Biochemist: The target is an HTH-type transcriptional regulator: MNIQLDQIFNSLADSTRRDILKRLVRKELSVSEVAEPYDMSLAAVSKHLKVLERASLLGRRRDGKKYILSADIEPLKKVDNWIDFYREFWEESFNKLDDYLIELQKEKEKKETKKNESRTS

The starting minibinder is: SRFGEEMLEKLQEARGYLDEAARRIAEGDADPETIAELLAKAIDLKEEVAEKYKTLSRIYPFLAEVLGRN

All structures and outcomes here are computed predictions, with no experimental test behind them.

The first round makes the binder substitutions p.Leu18Met and p.Leu56Tyr. What happens?

Structural biologist: Leu18 lies against target Leu97, Tyr100, Leu101 and Leu104, and Leu56 against target Phe9 and Ile83. Predicted affinity decreases, so the starting design remains our baseline. Met18 keeps the same partners, while Tyr56 trades Ile83 for target Trp82. Either replacement may fit less well than leucine.

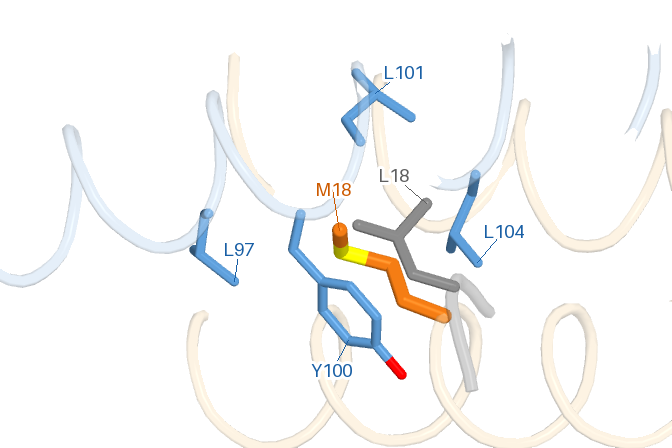
Binder p.Leu18Met beside target Leu97, Tyr100, Leu101 and Leu104, with the old side chain gray, the new orange and target residues blue. Dashes in these pictures mark polar contacts in a single prediction; a bond that most other predictions lack is treated as absent in the text.

Biochemist: What about p.Leu63Asn with p.Glu65Ile?

Structural biologist: Leu63 touches target Leu76, Val79 and Asp80, and Glu65 forms salt bridges with target Lys22 and Arg26. The predicted loss is large, and no reliable binding arrangement emerges. Giving up nonpolar packing and charge pairing together is probably too costly.

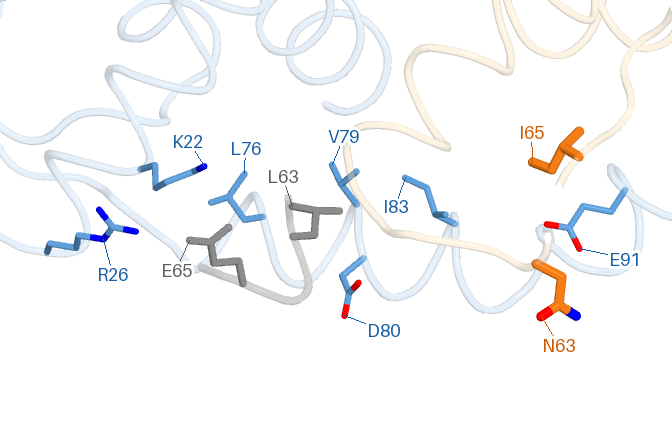
Binder p.Leu63Asn and p.Glu65Ile, overlaid on the baseline pose, near target Lys22, Arg26, Leu76 and Asp80.

Biochemist: And p.Ala21Leu, p.Ile59Pro and p.Arg69Tyr?

Structural biologist: Ala21 grazes target Leu104, Ile59 contacts target Phe9 and Leu12, and Arg69, in a loop, pairs with target Asp80. This variant ranks far lower and cannot be placed with confidence. Proline may disrupt the binder's second helix, though the other substitutions could also contribute.

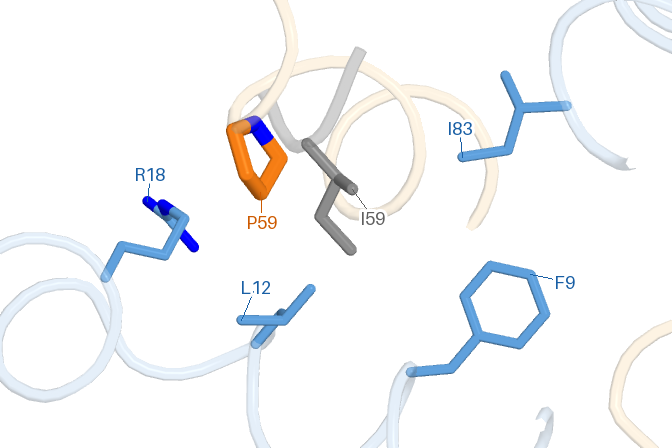
Binder p.Ile59Pro, overlaid on the baseline pose, near target Phe9 and Leu12.

Biochemist: How do p.Ile35Val and p.Lys46Tyr fare?

Structural biologist: Ile35 touches target Lys108, while Lys46 lies along target Phe94 and Leu97 and forms a salt bridge with Asp98. Predicted affinity decreases sharply, leaving the pose uncertain. Tyrosine cannot supply a positive charge to Asp98, which is one plausible cause.

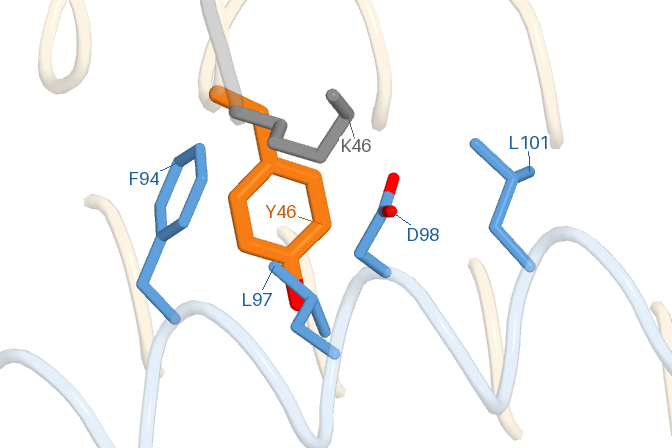
Binder p.Lys46Tyr, overlaid on the baseline pose, near target Phe94, Leu97 and Asp98.

Biochemist: What comes of p.Lys46Arg with p.Leu56Met?

Structural biologist: These replace that same lysine and the leucine against target Phe9 and Ile83. Predicted affinity is essentially unchanged, so the baseline stays. Arg46 keeps the salt bridge but leaves target Phe94, and Met56 adds target Trp82 and Trp90. Preserving charge and nonpolar character apparently makes the pair tolerable.

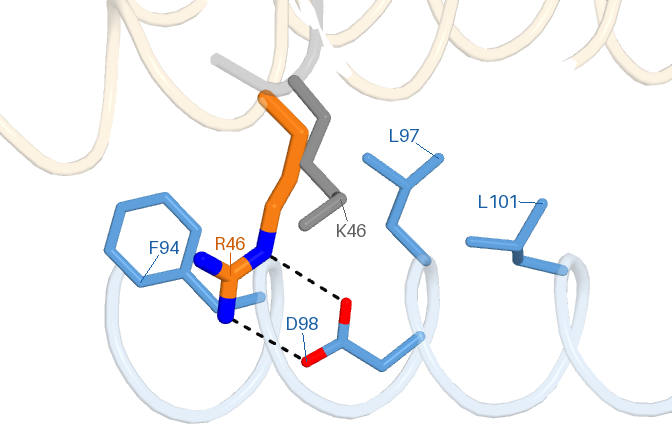
Binder p.Lys46Arg beside target Phe94, Leu97 and Asp98.

Biochemist: The next round pairs p.Met7Ile with p.Tyr60Glu. What follows?

Structural biologist: Met7 rests on target Trp90; Tyr60 touches target Ile83 and Arg87 and hydrogen-bonds to Asp84. The design ranks lower. The binder shifts, with Ile7 meeting target Trp82 and Glu60 forming a salt bridge with Arg87. Nearby target aspartates may disfavor glutamate, and the binder's first helix also loses some packing while gaining contacts elsewhere.

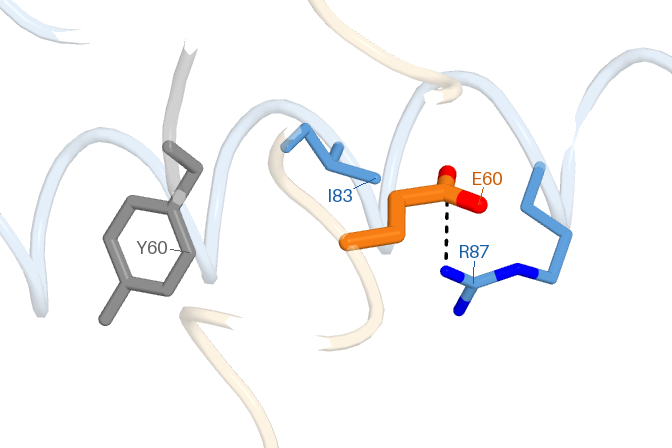
Binder p.Tyr60Glu near target Ile83 and Arg87, with the old binder overlaid on the new pose.

Biochemist: What about p.Leu11Lys and p.Leu56Val?

Structural biologist: Leu11 sits against target Trp90, and Leu56 against target Phe9 and Ile83. There is a large predicted loss, with no dependable pose. Lysine probably brings charge into a nonpolar patch, and valine is shorter and less suited to a helix.

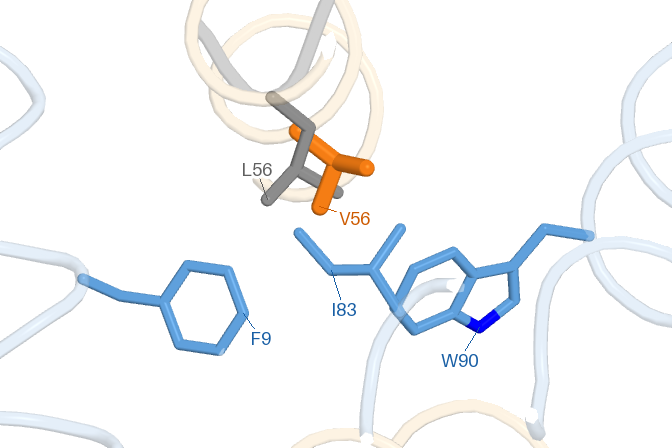
Binder p.Leu56Val with target Phe9, Ile83 and Trp90.

Biochemist: And p.Ile43Ala with p.Phe62Trp?

Structural biologist: Ile43 contacts target Leu101, and Phe62 sits among target Leu12, Arg18, Leu21 and Lys22. Predicted affinity increases, and both substitutions enter the baseline. Ala43 only brushes Leu101. Trp62 exchanges Lys22 for target Leu76 and hydrogen-bonds to the Arg18 backbone. Its larger ring and NH donor could explain the gain, but neither substitution is tried alone.

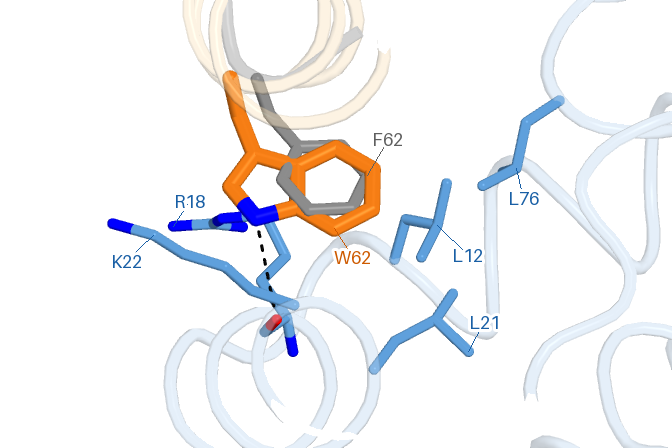
Binder p.Phe62Trp among target Leu12, Arg18, Leu21, Lys22 and Leu76.

Biochemist: What do p.Leu8Ile, p.Ala36Gly and p.Leu39Ala do?

Structural biologist: Leu8 touches target Trp90, Ala36 skims target Lys108, and Leu39 meets target Leu101, Leu104 and Gln105. The result ranks far lower. Ile8 moves to target Tyr86 and Phe89, Gly36 has no stable partner, and Ala39 scarcely reaches Leu101. Neighboring contacts with Leu104 and Lys108 disappear too, suggesting that this end needs side-chain bulk; glycine may also loosen the helix.

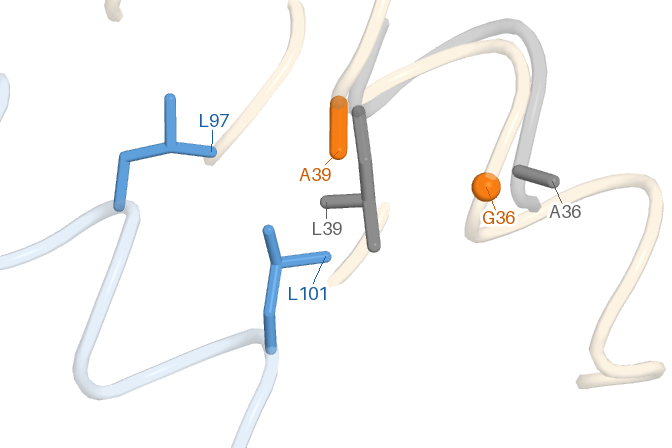
Binder p.Leu39Ala and p.Ala36Gly near target Leu97 and Leu101, with the old binder overlaid on the new pose.

Biochemist: How about p.Arg15Ile and p.Tyr60Gln?

Structural biologist: Arg15 leans on target Tyr100, while Tyr60 contacts target Ile83, Asp84 and Arg87. The pair brings a predicted gain and is carried forward. Ile15 meets target Leu97, and Gln60 hydrogen-bonds to target Asp80 and Asp84 while still touching Ile83. A neutral amide plausibly suits this acidic patch, though Ile15 may share the credit.

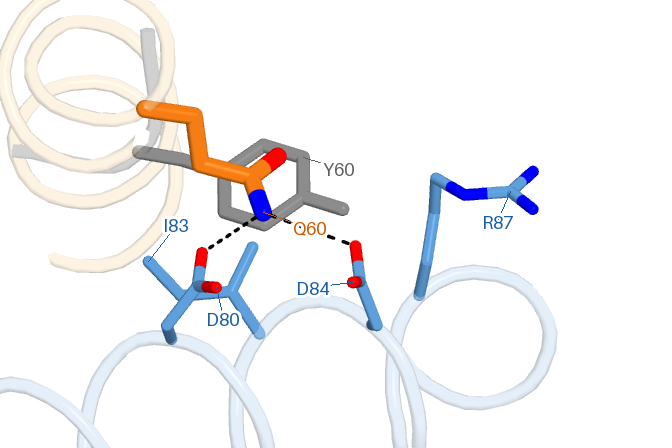
Binder p.Tyr60Gln beside target Asp80, Ile83, Asp84 and Arg87.

Biochemist: What happens with p.Phe3Asp and p.Leu8Ile?

Structural biologist: In this baseline, Phe3 touches target Lys78 and Trp82, and Leu8 touches target Phe89. Predicted affinity decreases. Ile8 retains Phe89, but Asp3 loses the ring's packing and sits near target Asp6, where like charges probably repel.

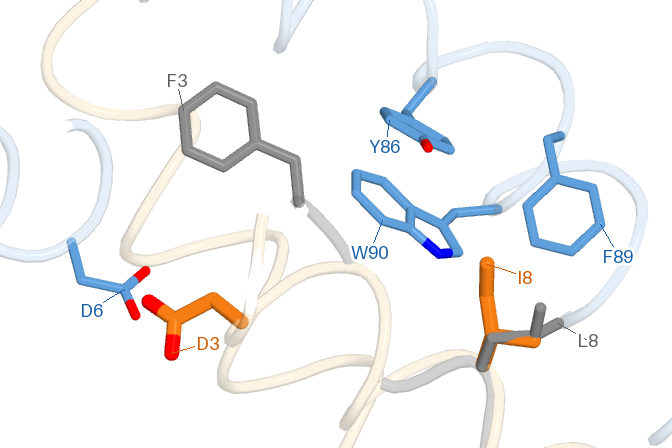
Binder p.Phe3Asp and p.Leu8Ile near target Asp6 and Phe89, with the old binder overlaid on the new pose.

Biochemist: And p.Lys46Arg, p.Val49Leu and p.Leu56Gln together?

Structural biologist: Lys46 contacts target Phe94, Leu97 and Asp98; Val49 meets target Trp90 and Phe94; Leu56 meets target Phe9 and Trp82. A large predicted loss follows, without a trustworthy pose. Since arginine is tolerated in an earlier round, suspicion falls on crowding by Leu49 or polar Gln56 facing aromatic rings.

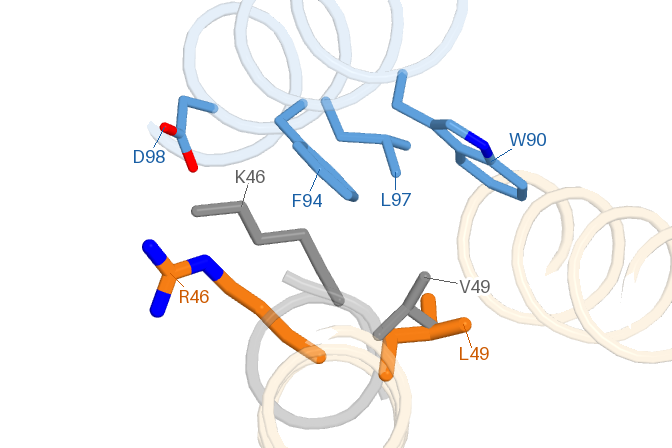
Binder p.Lys46Arg and p.Val49Leu, overlaid on the baseline pose, near target Trp90, Phe94 and Asp98.

Biochemist: What about p.Lys46Arg, p.Leu56Met and p.Arg58Asp?

Structural biologist: Lys46 and Leu56 start with those same partners, and Arg58 has no lasting target contact. This design ranks higher and becomes the baseline. Arg46 and Met56 preserve those contacts, Asp58 stays unengaged, and binder Ser1 picks up target Asn2 and Leu5. The first two substitutions are neutral together on the starting design, hinting at a role for Asp58, but the background differs and the contacts offer no clear explanation.

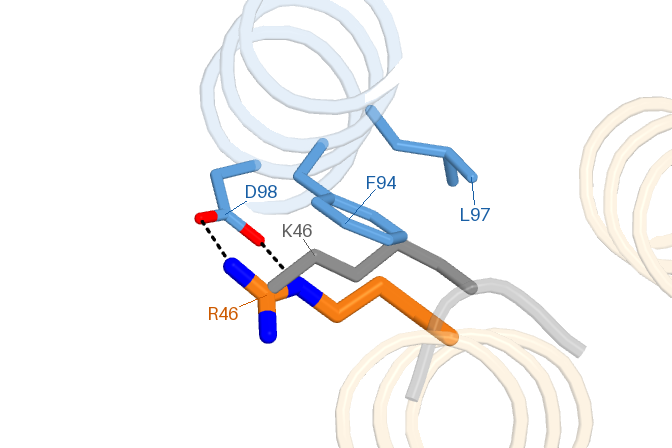
Binder p.Lys46Arg with target Phe94, Leu97 and Asp98.

Biochemist: How does p.Leu45Ile with p.Gln60Tyr compare?

Structural biologist: Leu45 has no persistent target partner, whereas Gln60 now hydrogen-bonds to target Asp80, Asp84 and Arg87. Predicted affinity decreases greatly. Ile45 remains unengaged, and Tyr60 lies against the patch but keeps only the Asp84 bond. That supports a preference for glutamine, although isoleucine might also weaken the helix.

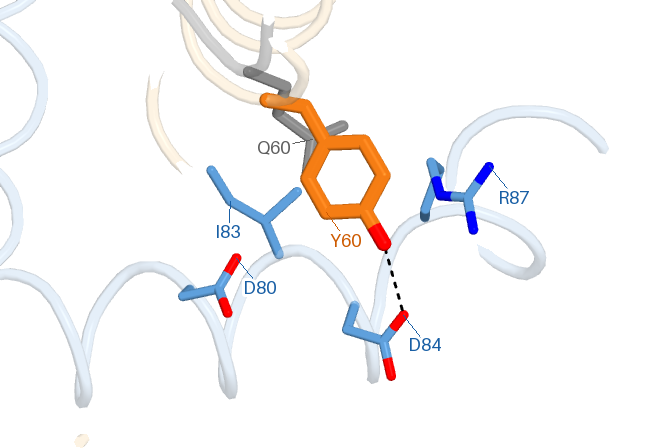
Binder p.Gln60Tyr beside target Asp80, Ile83, Asp84 and Arg87.

Biochemist: And p.Trp62Phe with p.Leu63Ala?

Structural biologist: Trp62 sits among target Leu12, Arg18, Leu21 and Leu76, and Leu63 touches target Leu76 and Asp80. The variant ranks lower. Both smaller residues keep those partners, but the hydrogen bond to the Arg18 backbone is gone. That loss, or thinner packing, may be responsible.

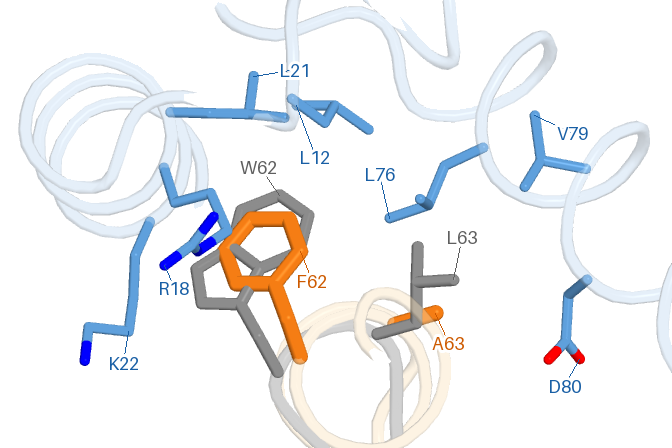
Binder p.Trp62Phe and p.Leu63Ala among target Leu12, Arg18, Leu21, Leu76 and Asp80.

Biochemist: What comes of p.Leu18Met and p.Asp19Pro?

Structural biologist: Leu18 contacts target Leu97, Tyr100, Leu101 and Leu104, and Asp19 hydrogen-bonds to that tyrosine. The predicted loss is large. Met18 loses Leu101, and Pro19 makes no stable contact. Proline probably distorts the first helix, where binder Ala22 and Ile25 also lose contacts, though methionine may contribute.

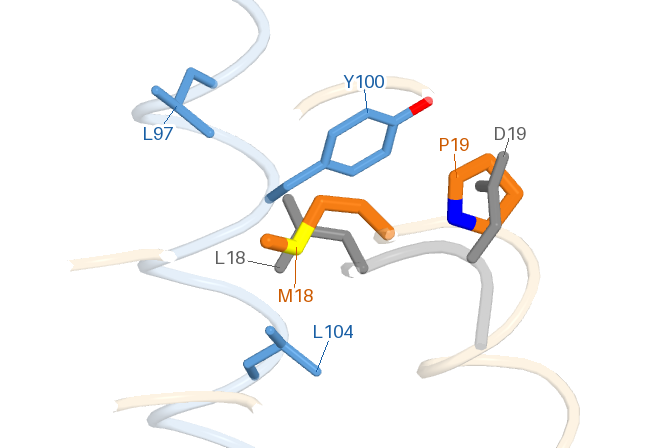
Binder p.Leu18Met and p.Asp19Pro near target Leu97, Tyr100 and Leu104, with the old binder overlaid on the new pose.

Biochemist: Which design is best overall?

Structural biologist: The one carrying p.Arg15Ile, p.Ile43Ala, p.Lys46Arg, p.Leu56Met, p.Arg58Asp, p.Tyr60Gln and p.Phe62Trp ranks far higher than the start, with a confidently predicted interface. Its sequence is: SRFGEEMLEKLQEAIGYLDEAARRIAEGDADPETIAELLAKAADLREEVAEKYKTMSDIQPWLAEVLGRN

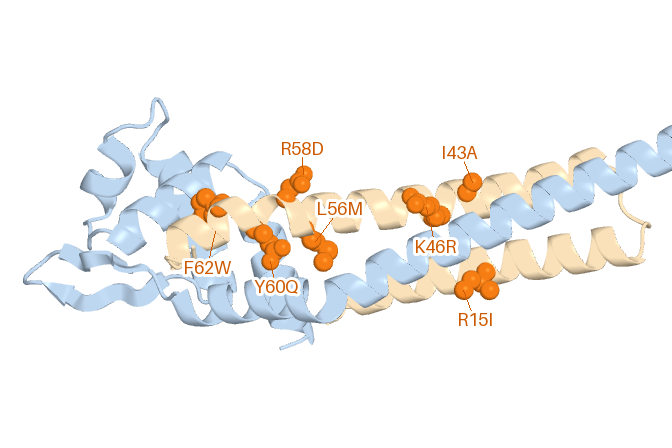
The whole final complex, with the target pale blue, the binder pale orange and side chains that differ from the start as orange spheres.

Biochemist: So what does this target want from a binder?

Structural biologist: The predictions favor a long nonpolar face across two helices, although grouped substitutions make each position's preference an inference. Binder Met7, Leu8, Leu11, Val49 and Tyr53 cover target Phe89, Trp90 and Phe94. Binder Leu18 and Leu39 supply bulk against target Leu101 and Leu104, while binder Phe3, Ile59 and methionine or leucine at 56 surround target Phe9. Binder Trp62 and Leu63 meet target Leu76, with the tryptophan also bonding to the target's Arg18 backbone.

At polar sites, the predictions favor a positive residue at binder position 46 for target Asp98, glutamine at 60 for target Asp80, Asp84 and Arg87, and glutamate at 65 for target Lys22 and Arg26. They disfavor designs with proline or glycine introduced into the binder's helices, charged or polar replacements at 3, 11, 56 or 63, and leucines 39 or 63 trimmed to alanine.